Binder replacements against Sutterella NapD

The binder covers a surface of the Sutterella chaperone NapD made of several strands, a neighbouring helix and the loop at the end of the chain. The starting design is an 87-residue minibinder. All structures and outcomes here come from computation, and none from measurement.

Target: MNYSAILVIALPGRLQDVITAINRIEGVEAHISDPDSDRLICTIEAPTTDDEVRLFHRVAELDGVNDVSLIEHRLDLA

Starting design: QNNSPFYSLSVEEIDEEGGIVYGRYYDEYSGEYYDAEFNIKTDTLKLSEDFSEDILEVIERRMKVLASLGPDLLSQYVELMKKILNR

Modelled complex:
């Protein structure tokens, strides 16, 4: 099981909608939010790097998301 | 930056007071982990091995994202890492 940490920046006024949408995605979880800066730290957990890349792009394409950046990536978190 | 390739760089420890991030880069060729240090205060990267410029740019970019969090979010990220990684 691989693990990624990502920084998500929402459009103004959209942070809560983004959090809700992210938490409905299997393998993605919102953990830390900063409403003052519209920032959110999430984890992606998936069996392969290809799956992580797909989930990363799915988050980036969500309505209300301005930007997504990768903080770290770990292979085979057992 | 949304389409950046996934390189295996993990954050192992953060010295918040010193402003240093300790991480590891996984080299697919050797199958080994190499140490990486990023000083948030001086914006400098130190690796235990010389890598291509493309790899160095990716590593530095990810360290700068972490540095951009600021002290409050960085502290929360450290606690998250402890919870998830059981450290």
């Amino acid at each position: 099981m691989n693990y990624s940490a990502i920084l998500v920046i929402a459009l103004p006024g959209r942070l809560q909608d983004v959090i809700t949408a992210i938490n409905r995605i299997e393998g993605v979880e919102a953990h830390i939010s900063d409403p003052d800066s519209d920032r959110l730290i999430c984890t992606i957990e998936a069996p392969t790097t290809d799956d992580e890349v797909r989930l990363f792009h799915r988050v980036a394409e969500l309505d209300g998301v301005n930007d997504v950046s990768l903080i770290e990536h770990r292979l085979d978190l057992a | 930056q949304n389409n950046s390739p996934f390189y295996s760089l993990s954050v192992e420890e953060i010295d918040e007071e010193g402003g240093i991030v300790y991480g590891r880069y996984y080299d697919e060729y050797s199958g080994e982990y190499y140490d990486a240090e990023f000083n948030i205060k001086t914006d400098t990267l130190k690796l235990s091995e010389d890598f291509s410029e493309d790899i160095l740019e990716v590593i530095e970019r990810r360290m700068k994202v972490l540095a951009s969090l600021g002290p409050d979010l960085l502290s929360q990220y450290v606690e998250l890492m402890k919870k998830i990684l059981n450290r």

Each candidate is built on the best design so far, called the working design, and is compared with it. Replacements always refer to the binder.

With L69E, binding is expected to fall far below that of the working design. Binder L69, in the first helix, rests against target L7 and I41 while its backbone hydrogen-bonds to target R39. With glutamate there, no reliable bound arrangement emerges. The likely problem is a charge placed against a hydrophobic patch, where it gives up water for little in return. L69 stays.

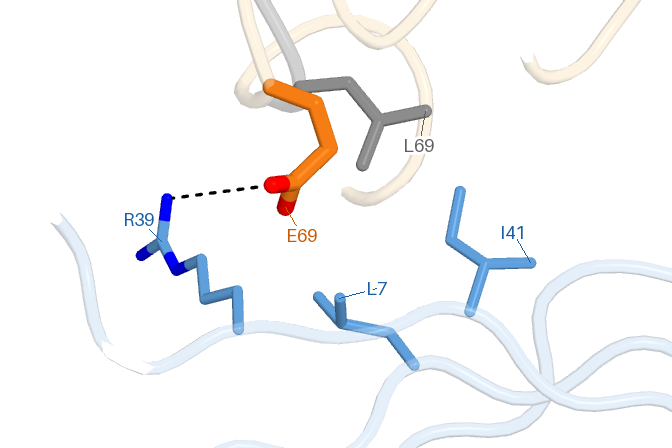
L69E near target L7, R39 and I41, with the old side chain in gray, the new one in orange and target residues in blue. The close-ups each come from a single predicted structure, whose polar contacts are dashed; some don't hold up in repeat predictions, and the text doesn't count them.

Between the working design and Y77V, the working design is the better predicted binder. Binder Y77, in the second helix, lies across target A5, I41 and I71 and hydrogen-bonds to target E72. Valine reaches only I41, and nearby contacts shift, with binder L69 losing its hold on target I41 and R39. A short side chain without a hydroxyl apparently cannot stand in for tyrosine, so the candidate is dropped.

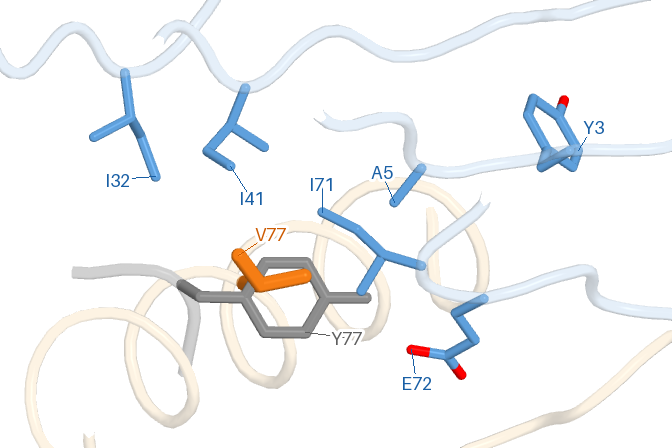
Y77V with target A5, I41, I71 and E72 among the surrounding residues.

Against the working design, F6L+Y77Q likely loses by a wide margin. Binder F6, in the opening loop, sits among target E52, V53, F56, L70 and H73. The candidate removes both this ring and that of binder Y77, and the complex can no longer be modelled with confidence. Either loss could be responsible, and neither replacement is kept.

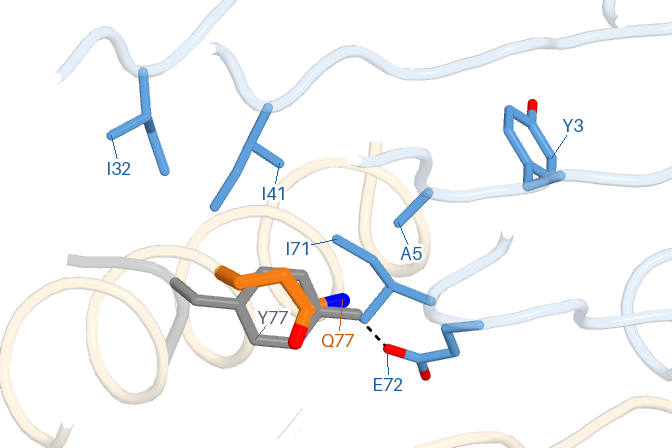
Y77Q beside target A5, I41, I71 and E72.

On this prediction, F6W makes binding stronger. Tryptophan keeps the contacts of phenylalanine, adds target T49 and forms a backbone hydrogen bond to target H73. The larger ring plausibly covers more of the site between the target's helix and strand. W6 enters the working design.

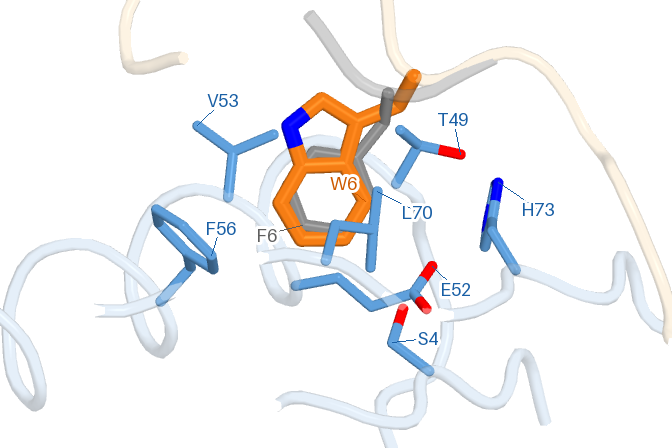
F6W among target T49, E52, V53, F56, L70 and H73.

The binder with L9I should bind more tightly than the working design. Position 9 lies in the binder's first strand, and both residues make the same backbone-to-backbone hydrogen bond with target H73. The new contacts are elsewhere: binder W6 reaches target S4, and binder Y26 reaches target L77. Isoleucine branches close to the backbone and favors strands, so it may steady this segment. I9 is carried forward.

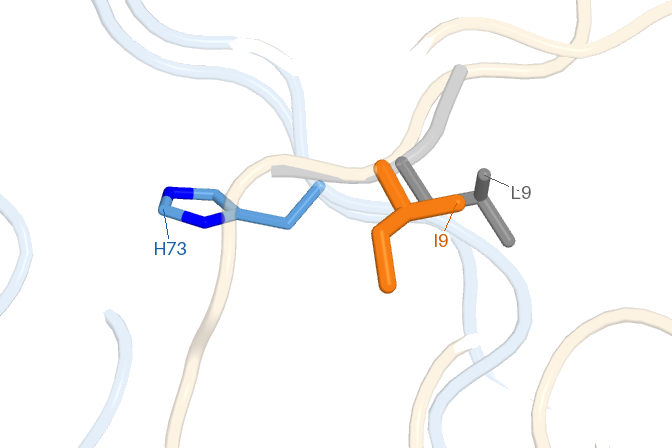
L9I next to target H73.

Carrying R62N, the binder is predicted to be severely impaired relative to the working design. Binder R62, in the first helix, lies along target L70 and I71, which asparagine only grazes. Binder W6 also loses target T49 and its hydrogen bond to H73. Arginine seems useful here for its long hydrocarbon stem, and it stays.

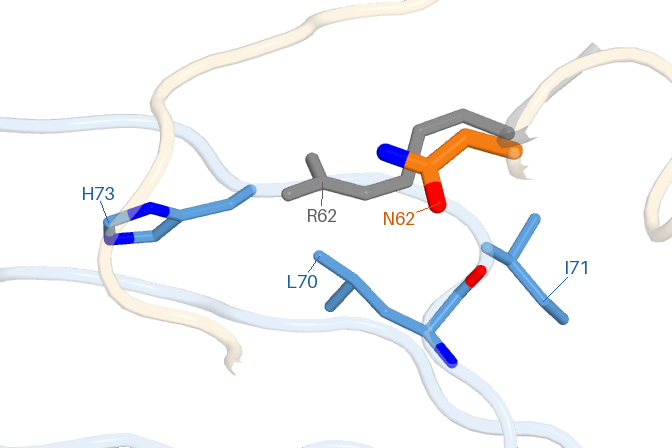
R62N near target L70, I71 and H73.

With D72E, binding is expected to stay level with the working design. Neither acid makes lasting contact with the target from this position in the binder's second helix, which probably explains the indifference. D72 is retained.

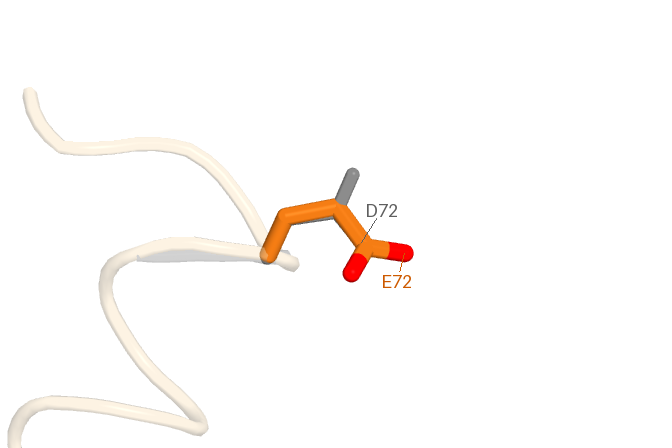
D72E, with no target residue close enough to be drawn.

Of the working design and Y77F, the working design is by far the better predicted binder. Phenylalanine still covers target A5, I41 and I71, but it lacks the hydroxyl that bonds to target E72, and binder V11 also loses its nonpolar contact with E72. This suggests that the hydrogen bond, also missing with valine, is important. The contacts do not explain why phenylalanine suffers the larger setback. Y77 stays.

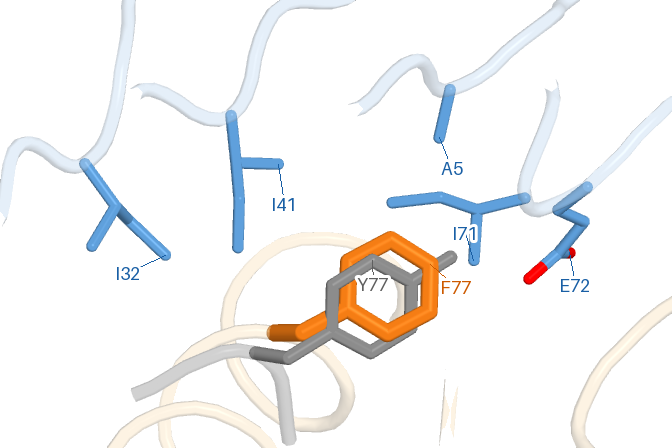
Y77F beside target A5, I41, I71 and E72.

Against the working design, Y33E likely loses heavily. Binder Y33, in the third strand, only brushes target L77, and glutamate makes no persistent contact. So small a change at the interface does not account for the result. The ring may support the binder's own structure, and it is kept.

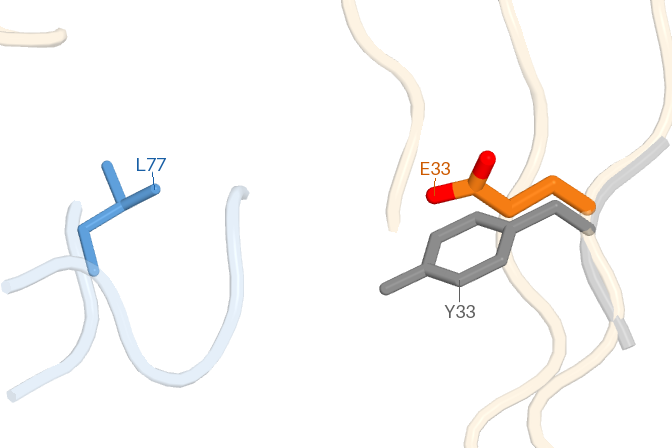
Y33E near target L77.

On this prediction, E28W+Y77I makes binding much weaker. Binder E28 is a loop residue touching target L75, while binder Y77 supplies the ring and hydrogen bond already described. The candidate yields no dependable model of the complex. Losing tyrosine fits the earlier results, but the effect of the bulky tryptophan cannot be separated out. Both replacements are discarded.

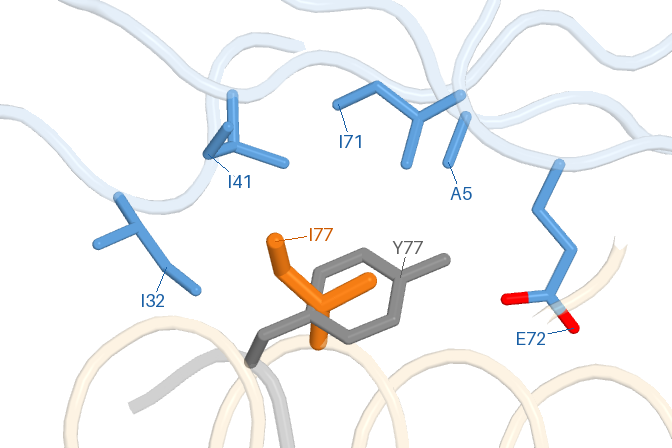
Y77I beside target A5, I41, I71 and E72.

The binder with W6F should bind less tightly than the working design. This restores the original residue, now alongside binder I9. Phenylalanine loses target S4 but keeps the other contacts, including target T49 and the backbone hydrogen bond to H73, so those two do not require tryptophan. The advantage of W6 more likely comes from its broader ring, and it stays.

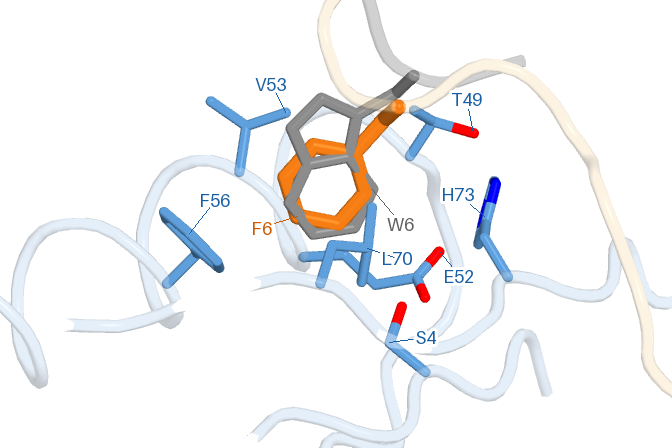
W6F among target S4, T49, E52, V53, F56, L70 and H73.

Carrying L80F, the binder is predicted to be weakened relative to the working design. Binder L80, in the second helix, meets target H31 and I32. Phenylalanine keeps both and adds target T43, while binder L73 picks up target R39 and I41. The added contacts do not explain a loss, though a rigid ring may fit less comfortably. L80 is retained.

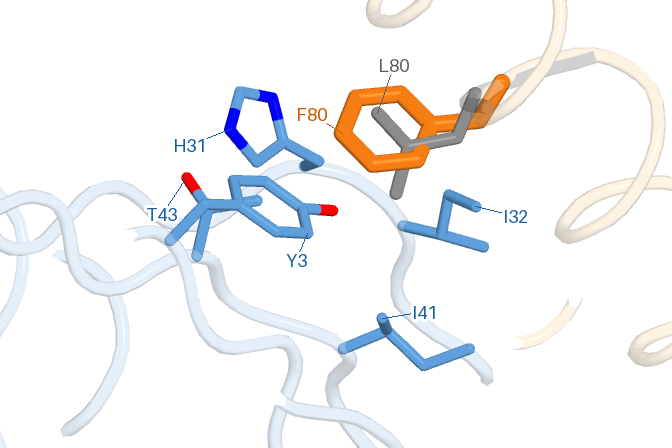
L80F near target H31, I32 and T43.

With Q1S, binding is expected to hold about level with the working design. Glutamine at the start of the binder only skims target F56, H57 and A60, and serine has no regular partner. Little seems to depend on this side chain, and the candidate is not adopted.

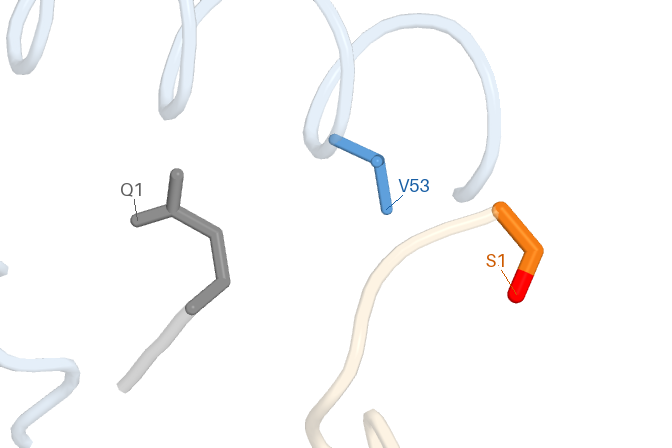
Q1S near target V53, with the old binder laid onto the new pose.

Between the working design and L73D, the prediction strongly favors the working design. Binder L73, in the second helix, rests against target D34. Aspartate puts a second negative charge beside it, and binder L69 loses both target L7 and its hydrogen bond to R39. Repulsion probably unsettles this part of the interface. L73 stays.

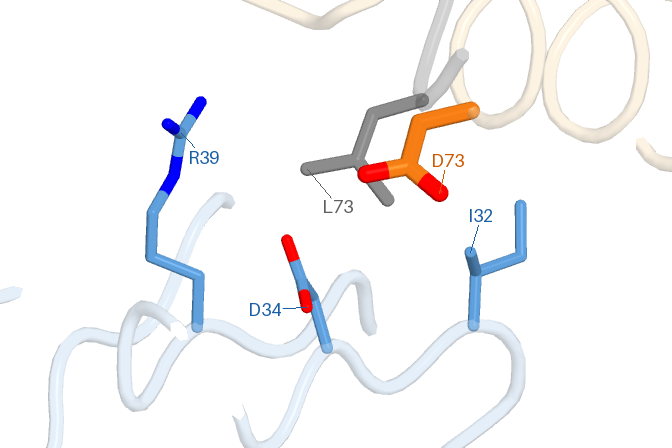
L73D near target I32, D34 and R39.

Against the working design, Q1S+S8P likely wins on binding. Binder S1 makes only glancing contact with target F56 and V68. In the loop before the binder's first strand, S8 hydrogen-bonds to the backbone of target H73 and touches target L75, whereas proline lies against both. The serine's hydrogen bond disappears, as does the one from the backbone of binder W6. Since Q1S alone made little difference, proline is the probable source of the gain, perhaps by stiffening the loop and offering a nonpolar face. Both replacements join the working design.

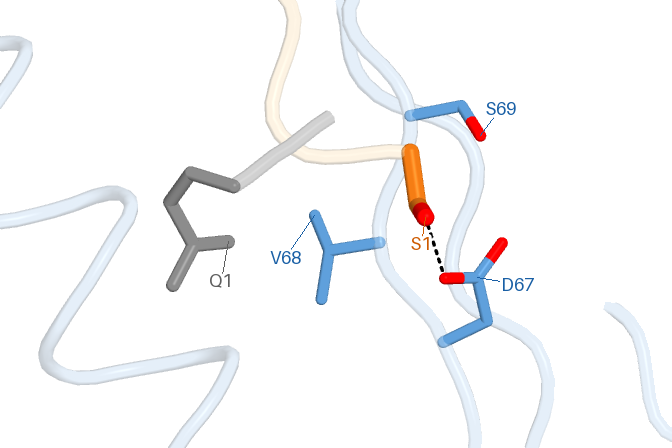
Q1S near target D67, V68 and S69, with the old binder laid onto the new pose.

On this prediction, A36I+L85V leaves binding about the same. Position 36, in the binder's third strand, has no stable target contact with either residue. Near the end of the second helix, binder L85 touches target Y3 and R74, while valine only just reaches R74. Binder R87 gains a salt bridge to target E45, which may offset that loss. Neither replacement is kept.

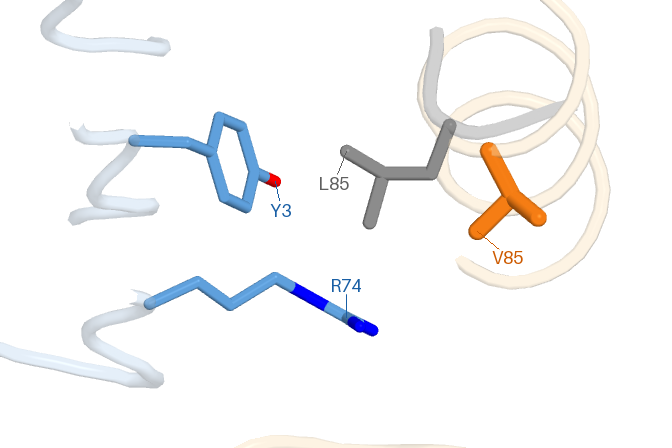
L85V near target Y3 and R74.

The binder with D54P should bind about as tightly as the working design. Position 54, in the binder's first helix, stays clear of the target before and after. Proline often disturbs a helix, but no cost shows here. D54 remains.

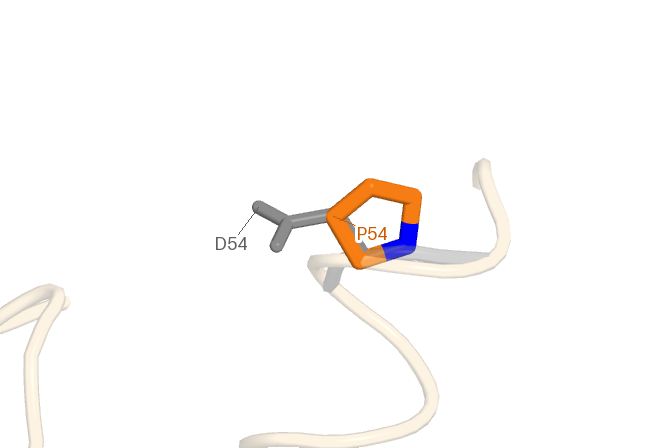
D54P, with no target residue close enough to be drawn.

Carrying R62N, now alongside S1 and P8, the binder is again predicted to be impaired, though less severely than before. Asparagine holds target I71 but loses L70, and binder W6 once more loses target T49. The repeat supports the inference that position 62 needs reach. R62 stays.

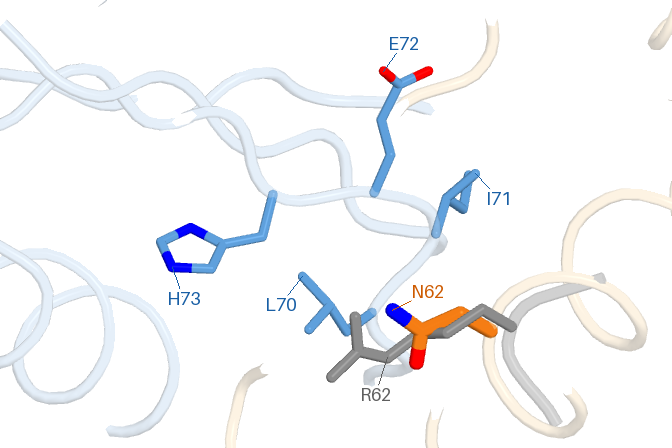
R62N near target L70, I71, E72 and H73.

With Y7Q+P8G, binding is expected to drop sharply from that of the working design. Binder Y7 lightly touches target H73, and binder P8 lies against target H73 and L75. Neither new residue keeps a contact, and binder Y26, E28 and R62 lose target L77, L75 and I71, respectively. Flexible glycine may loosen the loop, but the loss of tyrosine could also contribute. The candidate is dropped.

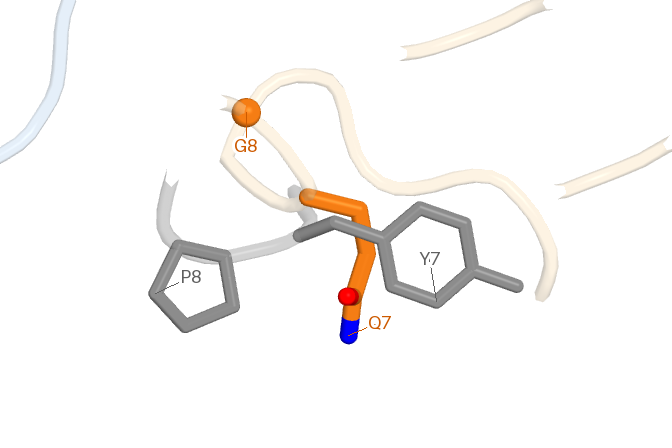
Y7Q+P8G, with the old binder laid onto the new pose and no target residue close enough to be drawn.

The best design overall carries Q1S+F6W+S8P+L9I. It is predicted to bind far better than the starting design, and its interface is modelled with confidence.

Final design: SNNSPWYPISVEEIDEEGGIVYGRYYDEYSGEYYDAEFNIKTDTLKLSEDFSEDILEVIERRMKVLASLGPDLLSQYVELMKKILNR

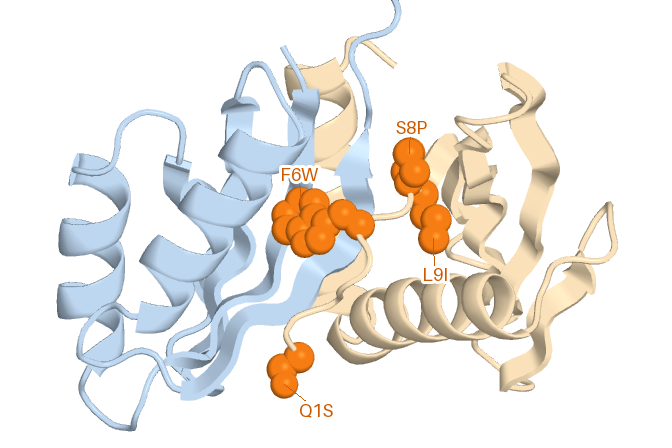
The whole final complex, with the target in pale blue, the binder in pale orange and side chains that differ from the start as orange spheres.

The predictions favor a binder that grips the target's L70 to L75 segment with a loop and a strand. Binder position 6 prefers tryptophan to phenylalanine against target V53, F56, L70 and H73. Proline appears to suit position 8 against target H73 and L75, and isoleucine suits position 9, whose backbone pairs with H73. The backbone hydrogen bonds of binder V11 and the salt bridge from binder E12 to target R74 extend this grip, although neither residue was varied.

On the binder's helices, the predictions favor the long arginine at 62 over target L70 and I71, and leucine at 69, 73 and 80. Position 77 calls for tyrosine, with its ring over target A5, I41 and I71 and its hydroxyl at target E72. Binder positions 1, 54 and 72 tolerate the replacements tried. The predictions argue against an acid facing target L7 and I41 or beside target D34, a shorter side chain at binder 62, a phenylalanine ring at binder 80, and the loss of tyrosine at binder 77 or 33, even though Y33 hardly meets the target.